Engineer: The target is transcription elongation factor GreA from the Patescibacteria group.

Target sequence: MANKTLLTKEGYQKLVFQLNELKDKRDTLVTRIEEVTQTDESGEDGLTTQLKEELELISNKIDVLEEALEGSEIISGAINTNHVNIGCKVKIKLSNIKELEFNIVSELEADPANNKISDQSPLGQALLGKKINDEIMVDAPAGKITYKILAIN

Starting binder: MSEREREIVEKIMEAHIHMGPEGSRMLRRVYEMLEAGLVTEKEKKRILEVLEFMMKEDYLEAKEELRKLLKELEKAVKERKRKGEPPNN

Computed backbone of the complex, before any changes:
């Protein structure tokens, strides 16, 4: 009940796509292992072991992702931008130096390359519920950083 | 502070923006080991490699690589402490 992870529609679809890609990789890897094991073992023990280890890693990723998707819920309805909420895009000023823009998402959707920050990150937690022009201070690994909220969309 | 150490600190501060509570704690542990002089130059290179990997990969893979790195570092530091060896080479 209280353990549903909120995802954007795009985030859910991306995770499903990633899950299907992993399943395809797993199926391909199983086929390759079967082909290799039909060969006499002379000189190939290391390859078979490496492939089976890779299969285990992929299978674990699939299990984690399936469990996460089963425990998720897609955000529905209009997003209220009066305050920072999951699903908002937030523009902030970092220590009066530069402007950054992020989508606030659940941890499952967090994606540094696409400026999606986890709502559970120190910055995400400090931003939730805040308004435009609020200043927040976050205790980061190498010291405290001050952010100012410039826009919520 | 060396240029490599400064680069590591900059990347840790950049990475924390994207990490949840566990990832932030692990980044803080890495920073603390660096600040205390507990890591070798080889380990600093490894730290940079993992931090750069984290900025290119999805969140779950990034978190797992950071966990592996921290486990490796903690083991190496513990072994050097057991032998009484200084970490600064």

Analyst: Every structure and outcome here comes from computation, and none from measurement.

Engineer: The first variant has glycine in place of the binder's Ile12, a first-helix residue that rests against the target's Pro141. Claim: it and the starting design are predicted to bind about equally. True or false?

Analyst: False; predicted binding is far worse, and the variant cannot be placed reliably on the target. Glycine removes a nonpolar side chain and tends to loosen helices, either of which could be responsible. The starting design remains the incumbent, the best so far.

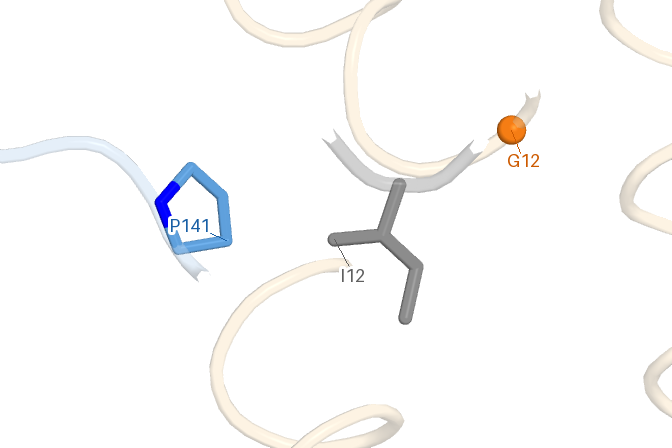
Glycine in place of Ile12 near the target's Pro141, with the old side chain gray, the new one orange and target residues blue. Dashes in these pictures mark polar contacts in a single prediction; some don't hold up in repeat predictions, and the text doesn't count them.

Engineer: Next come tyrosine in place of Ile17, tyrosine in place of Leu27 and alanine in place of Asp58. Ile17 touches the target's Phe102 and Leu123, while Leu27 only grazes its Pro141 and Asp58 its Gln18. Do these bring about stronger predicted binding?

Analyst: No, predicted binding weakens greatly, and the docking becomes uncertain. Tyrosine may be too bulky for the nonpolar spot Ile17 occupies, but the blame cannot be assigned to any one mutation.

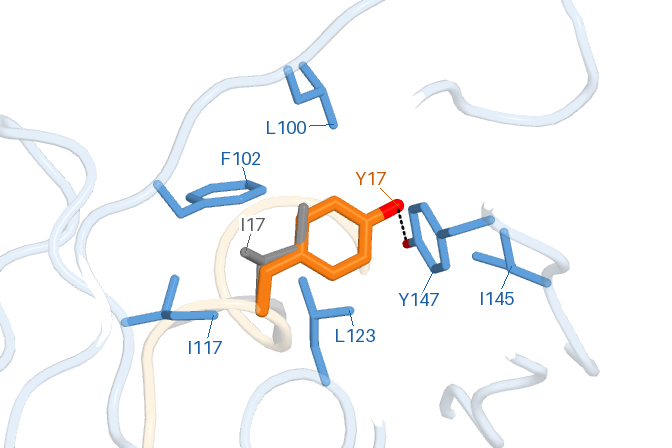
Tyrosine in place of Ile17, with target residues including Phe102, Ile117, Leu123 and Tyr147.

Engineer: Take arginine in place of Tyr59, in the binder's fourth helix. The tyrosine hydrogen-bonds to the target's Glu107 and lies against both it and Ala110. Is the variant predicted to lose affinity?

Analyst: Yes, predicted affinity is lost, and no dependable arrangement emerges. Arginine could in principle pair with the glutamate, so the result suggests that the ring's fit matters here.

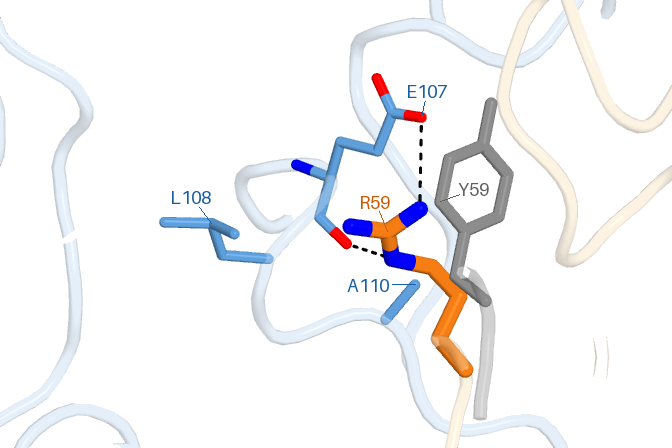
Arginine in place of Tyr59, beside the target's Glu107, Leu108 and Ala110.

Engineer: The binder's Arg28, in the second helix, hydrogen-bonds to the target backbone at Asp139 and Ala140 and leans on Pro141. Does isoleucine in place of Arg28 leave predicted affinity intact?

Analyst: No, predicted affinity drops sharply, leaving the binder's position in doubt. Isoleucine is shorter and its side chain cannot donate hydrogen bonds, so an anchor to that backbone is probably gone.

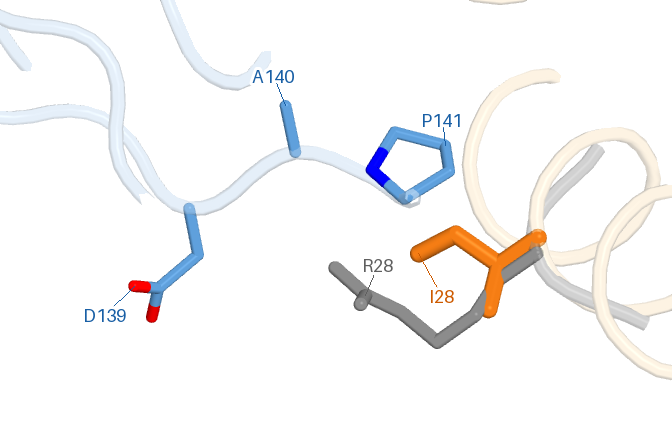
Isoleucine in place of Arg28, near the target's Asp139, Ala140 and Pro141.

Engineer: In the binder's first helix, His16 contacts the target's Ala140 and Pro141. Is isoleucine in place of His16 expected to weaken the interaction?

Analyst: Yes, it weakens the modelled interaction, and the complex is too uncertain to read contacts from. A branched side chain may sit against the proline less well than a flat ring does.

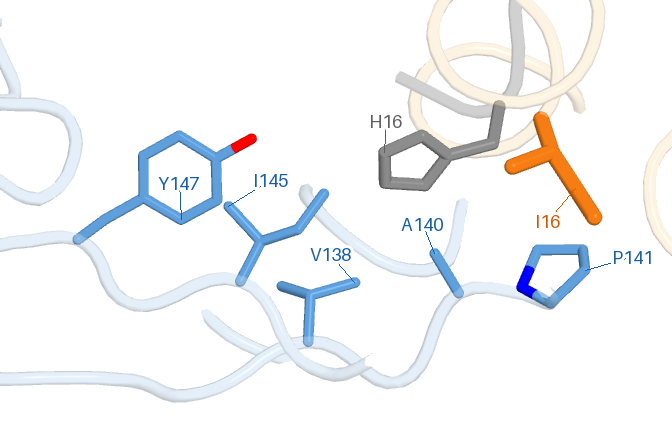
Isoleucine in place of His16, with the target's Val138, Ala140, Pro141, Ile145 and Tyr147.

Engineer: Now aspartate in place of Tyr59, the binder residue that meets the target's Glu107 and Ala110. Claim: this variant and the incumbent have about equal predicted affinity. True or false?

Analyst: False; it is predicted to bind worse, without a trustworthy placement. Aspartate may be repelled by Glu107, but arginine also loses here, so the missing tyrosine is the likelier common cause.

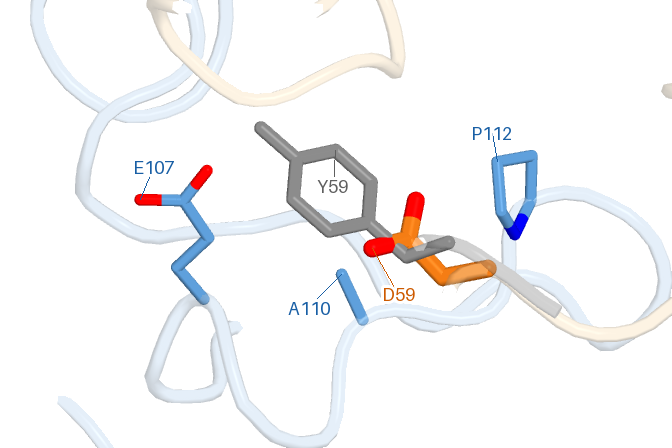
Aspartate in place of Tyr59, near the target's Glu107, Ala110 and Pro112.

Engineer: Does arginine in place of His16, the binder's ring beside the target's Ala140 and Pro141, bring about stronger predicted binding?

Analyst: No, predicted binding is much weaker, and how the chains meet is unresolved. A long, charged side chain probably suits this largely nonpolar patch poorly. Like isoleucine, it also gives up the aromatic ring.

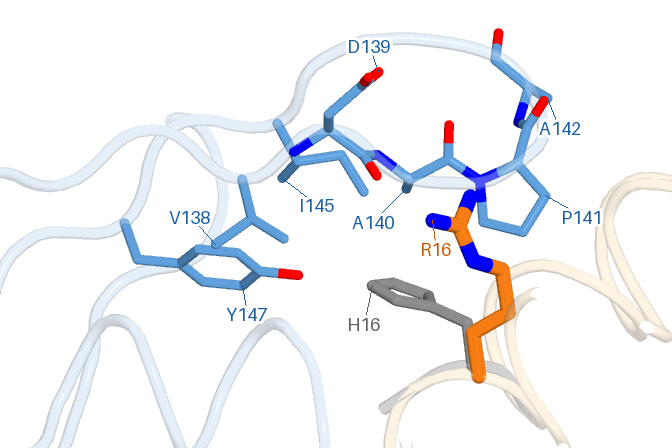
Arginine in place of His16, laid onto the incumbent's pose, with target residues including Val138, Ala140, Pro141 and Tyr147.

Engineer: Another variant combines serine in place of Gly20, methionine in place of Tyr31 and phenylalanine in place of Asp58. Gly20, in a loop, brushes the target's Gln120 and Ser121. Tyr31, in the second helix, covers its Pro141 and Ala142, and Asp58 skims its Gln18. Is a loss of affinity predicted?

Analyst: Yes, a large one, with no credible docked structure. Losing the ring against Pro141 could explain it, as could stiffening a turn that relies on glycine. This variant cannot separate those effects from that of the phenylalanine.

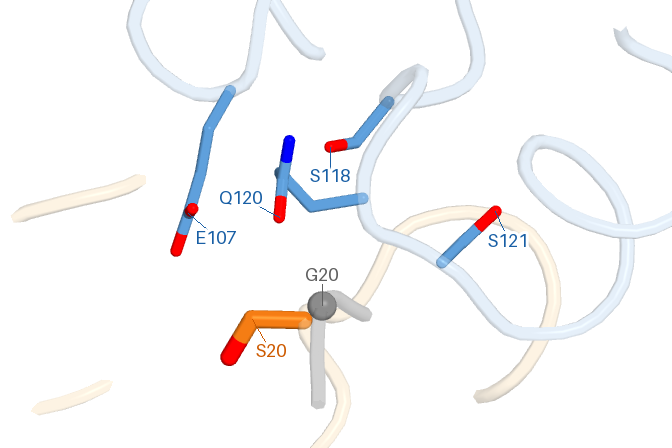
Serine in place of Gly20, with the target's Glu107, Ser118, Gln120 and Ser121.

Engineer: Glu43, in the binder's third helix, makes no consistent contact with the target. Does alanine in place of Glu43 leave predicted affinity intact?

Analyst: Yes, predicted affinity is intact, and the alanine also stays clear of the target. Elsewhere, the binder's His16 picks up the target's Pro122 and Tyr59 picks up its Pro112, while a salt bridge from binder Glu61 to target Lys61 disappears. Position 43 seems to matter little, and the starting design stays the incumbent.

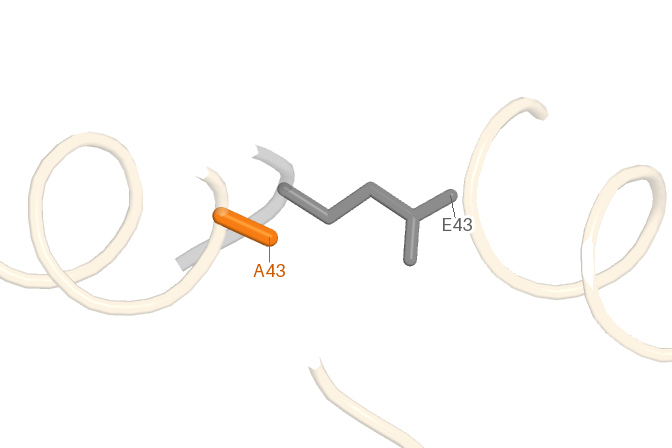
Alanine in place of Glu43, with no target residue close enough to draw.

Engineer: Consider tyrosine in place of His16, again the binder position touching the target's Ala140 and Pro141. Does it weaken the modelled interaction?

Analyst: No, the modelled interaction tightens greatly, and this variant becomes the incumbent. Tyr16 keeps those contacts and also reaches the target's Pro122. The binder's Ile17 gains a backbone-to-backbone hydrogen bond with the target's Leu123, and His18 now touches its Ile117. Ile12 parts from the target's Pro141, Ile17 from its Phe102, and Glu61 from its Lys61. Aromatic rings sit well against prolines, and this larger one probably spans the gap between Pro122 and Pro141 in a way isoleucine and arginine cannot.

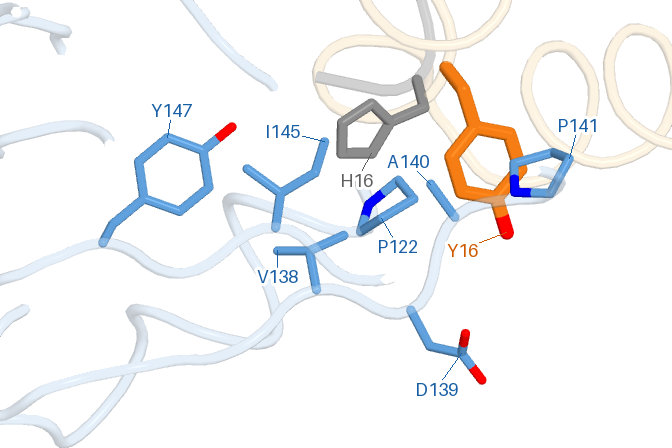
Tyrosine in place of His16, with target residues including Pro122, Ala140, Pro141 and Tyr147.

Engineer: On that incumbent comes arginine in place of Ala62, a fourth-helix residue with no lasting target contact. Claim: the two are predicted to bind about equally. True or false?

Analyst: False; the variant is predicted to bind worse. Arg62 reaches the target's Pro112, but the binder's Tyr59 trades the target's Ala110 for its Leu108. The salt bridge from binder Lys63 to target Glu107 breaks, though the one from Glu61 returns. The long side chain seems to disturb its neighbours' contacts.

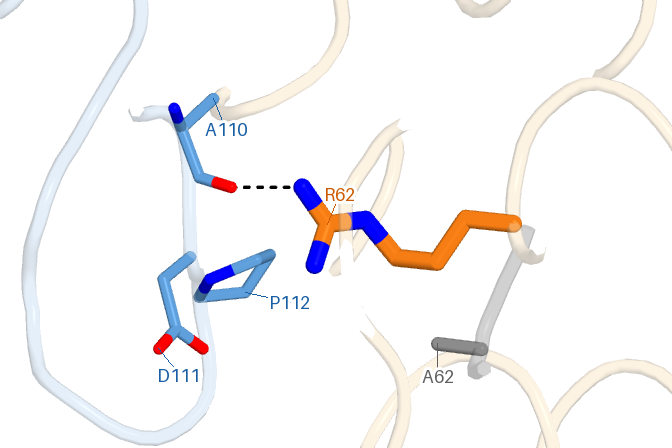
Arginine in place of Ala62, beside the target's Ala110, Asp111 and Pro112.

Engineer: Ala15, in the binder's first helix, does not regularly touch the target. Does leucine in place of Ala15 bring about stronger predicted binding?

Analyst: No; predicted binding about matches the incumbent's, and the mutation is not kept. Leucine finds no regular partner on the target either, so its extra nonpolar surface presumably goes unused.

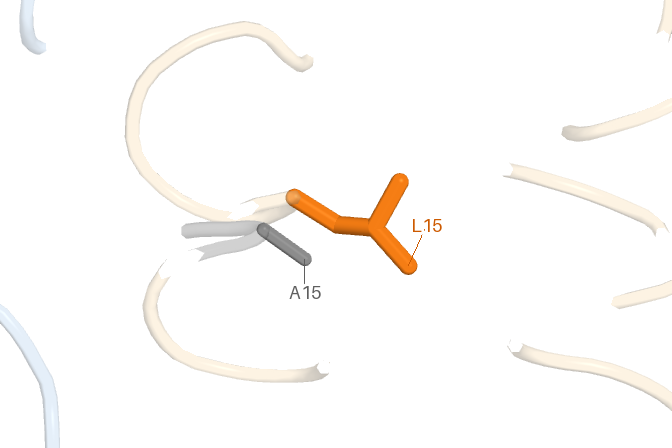
Leucine in place of Ala15, with no target residue near enough to show.

Engineer: What about glutamate in place of Tyr31, the binder's ring over the target's Pro141 and Ala142? Is that variant expected to lose affinity?

Analyst: Yes, expected affinity falls steeply, and the binder has no well-defined position. A charged carboxylate is probably a poor substitute for a ring on that nonpolar loop. The earlier loss with methionine here is consistent, although other mutations came with it.

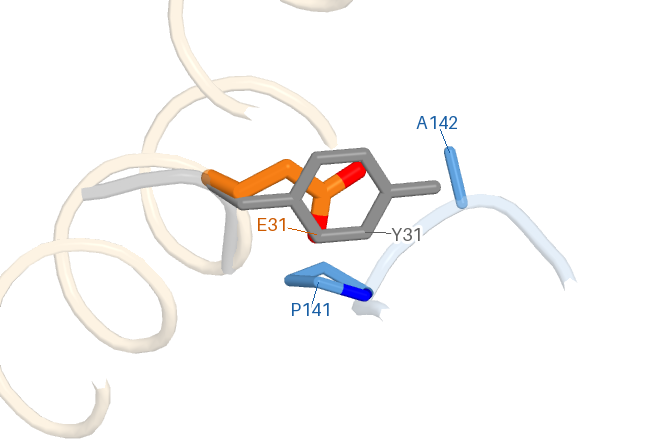
Glutamate in place of Tyr31, laid onto the incumbent's pose, beside the target's Pro141 and Ala142.

Engineer: Next are glutamine in place of Met13, lysine in place of Met26 and histidine in place of Leu70. In the incumbent, Met13 lies along the target's Ala140, Pro141, Ala142, Gly143 and Ile145, while the other two have no stable target contact. Is predicted affinity left intact?

Analyst: No, predicted affinity actually increases, and all three mutations pass into the new incumbent. Gln13 still lies against the target's Ala140, Pro141 and Ala142. It lets go of Ile145 but hydrogen-bonds to the backbone of Ala142 and Gly143. Lys26 and His70 remain out of contact. An amide satisfying exposed loop backbone is a plausible reason, but no variant isolates it.

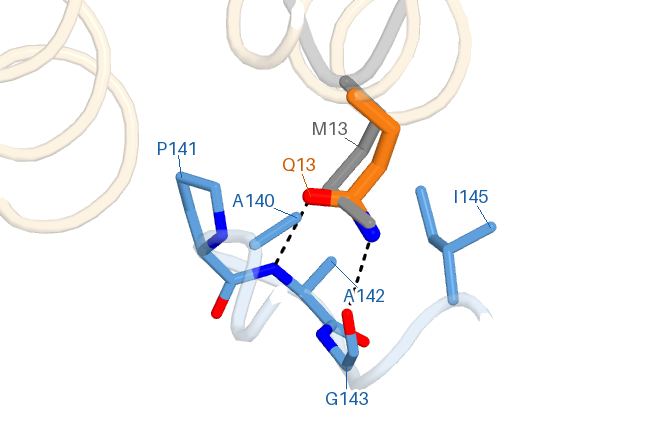
Glutamine in place of Met13, with the target's Ala140, Pro141, Ala142, Gly143 and Ile145.

Engineer: The binder's His18, in the first helix, sits against the target's Phe102, Pro112 and Ile117. Is glutamine in place of His18 predicted to weaken the interaction?

Analyst: No, the predicted interaction tightens, making this variant the incumbent. The binder's Gln18 touches the same residues, so the contacts do not explain the gain.

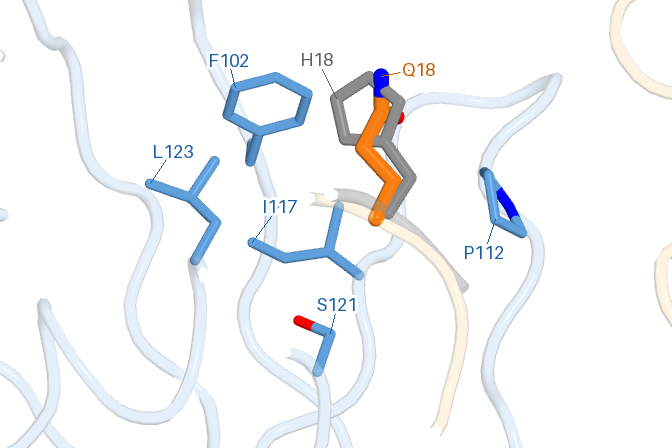
Glutamine in place of His18, with target residues including Phe102, Pro112 and Ile117.

Engineer: On this incumbent, take arginine in place of Ala62, which still has no lasting target contact. Claim: their predicted binding is about equal. True or false?

Analyst: False; predicted binding is far worse, so the incumbent stands. Arg62 touches the target's Pro112 and hydrogen-bonds to its Ala110 backbone, and binder Leu60 meets target Leu65. However, the binder's Tyr59 loses its hydrogen bond to the target's Glu107 and its contacts with Ala110 and Pro112. As before, arginine appears to gain its own contacts at the tyrosine's expense.

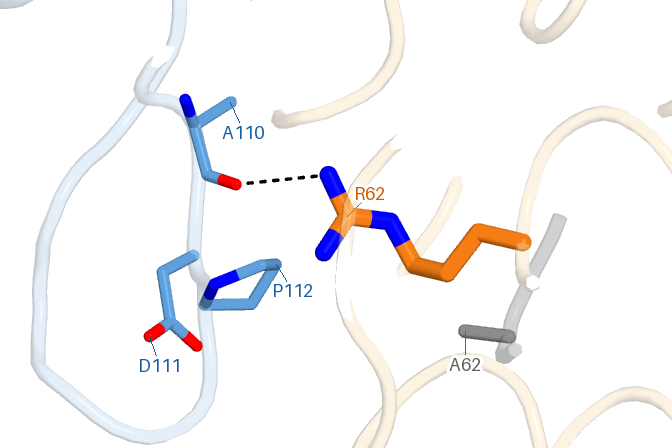
Arginine in place of Ala62, next to the target's Ala110, Asp111 and Pro112.

Engineer: Which design is best overall?

Analyst: The incumbent, which carries Gln13, Tyr16, Gln18, Lys26 and His70. It is predicted to bind far better than the starting design, with a confidently modelled interface.

Final sequence: MSEREREIVEKIQEAYIQMGPEGSRKLRRVYEMLEAGLVTEKEKKRILEVLEFMMKEDYLEAKEELRKLHKELEKAVKERKRKGEPPNN

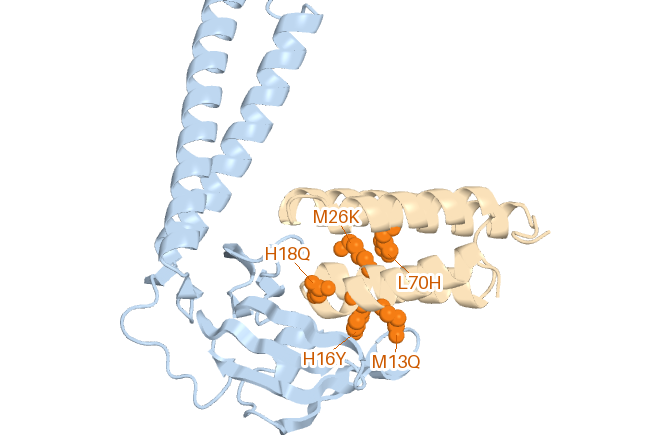
The whole final complex, with the target pale blue, the binder pale orange and the side chains that differ from the start as orange spheres.

Engineer: What does this target want from a binder?

Analyst: The predictions favor aromatic rings and backbone hydrogen bonds around the target's Pro141 loop. The binder's Tyr16 bridges the target's Pro122 and Pro141, Tyr31 covers Pro141 and Ala142, and Arg28 bonds to the Asp139 backbone. Gln13 adds bonds to the backbone of Ala142 and Gly143, though its separate contribution is unknown.

Alongside, the binder's Ile17 nestles against the target's Leu123, Val138 and Tyr147, with backbone hydrogen bonds to Ser121 and Leu123. Glutamine is favored over histidine at binder position 18. At the target's Glu107, the binder's Tyr59 supplies a ring and a hydrogen bond, and Lys63 a salt bridge.

The predictions disfavor glycine at binder position 12, isoleucine at 16 or 28, charged replacements at 16, 31 or 59, and arginine at 62, where a small side chain seems to leave Tyr59 undisturbed. The mutations at 15 and 43, which make no regular target contact, bring no predicted gain.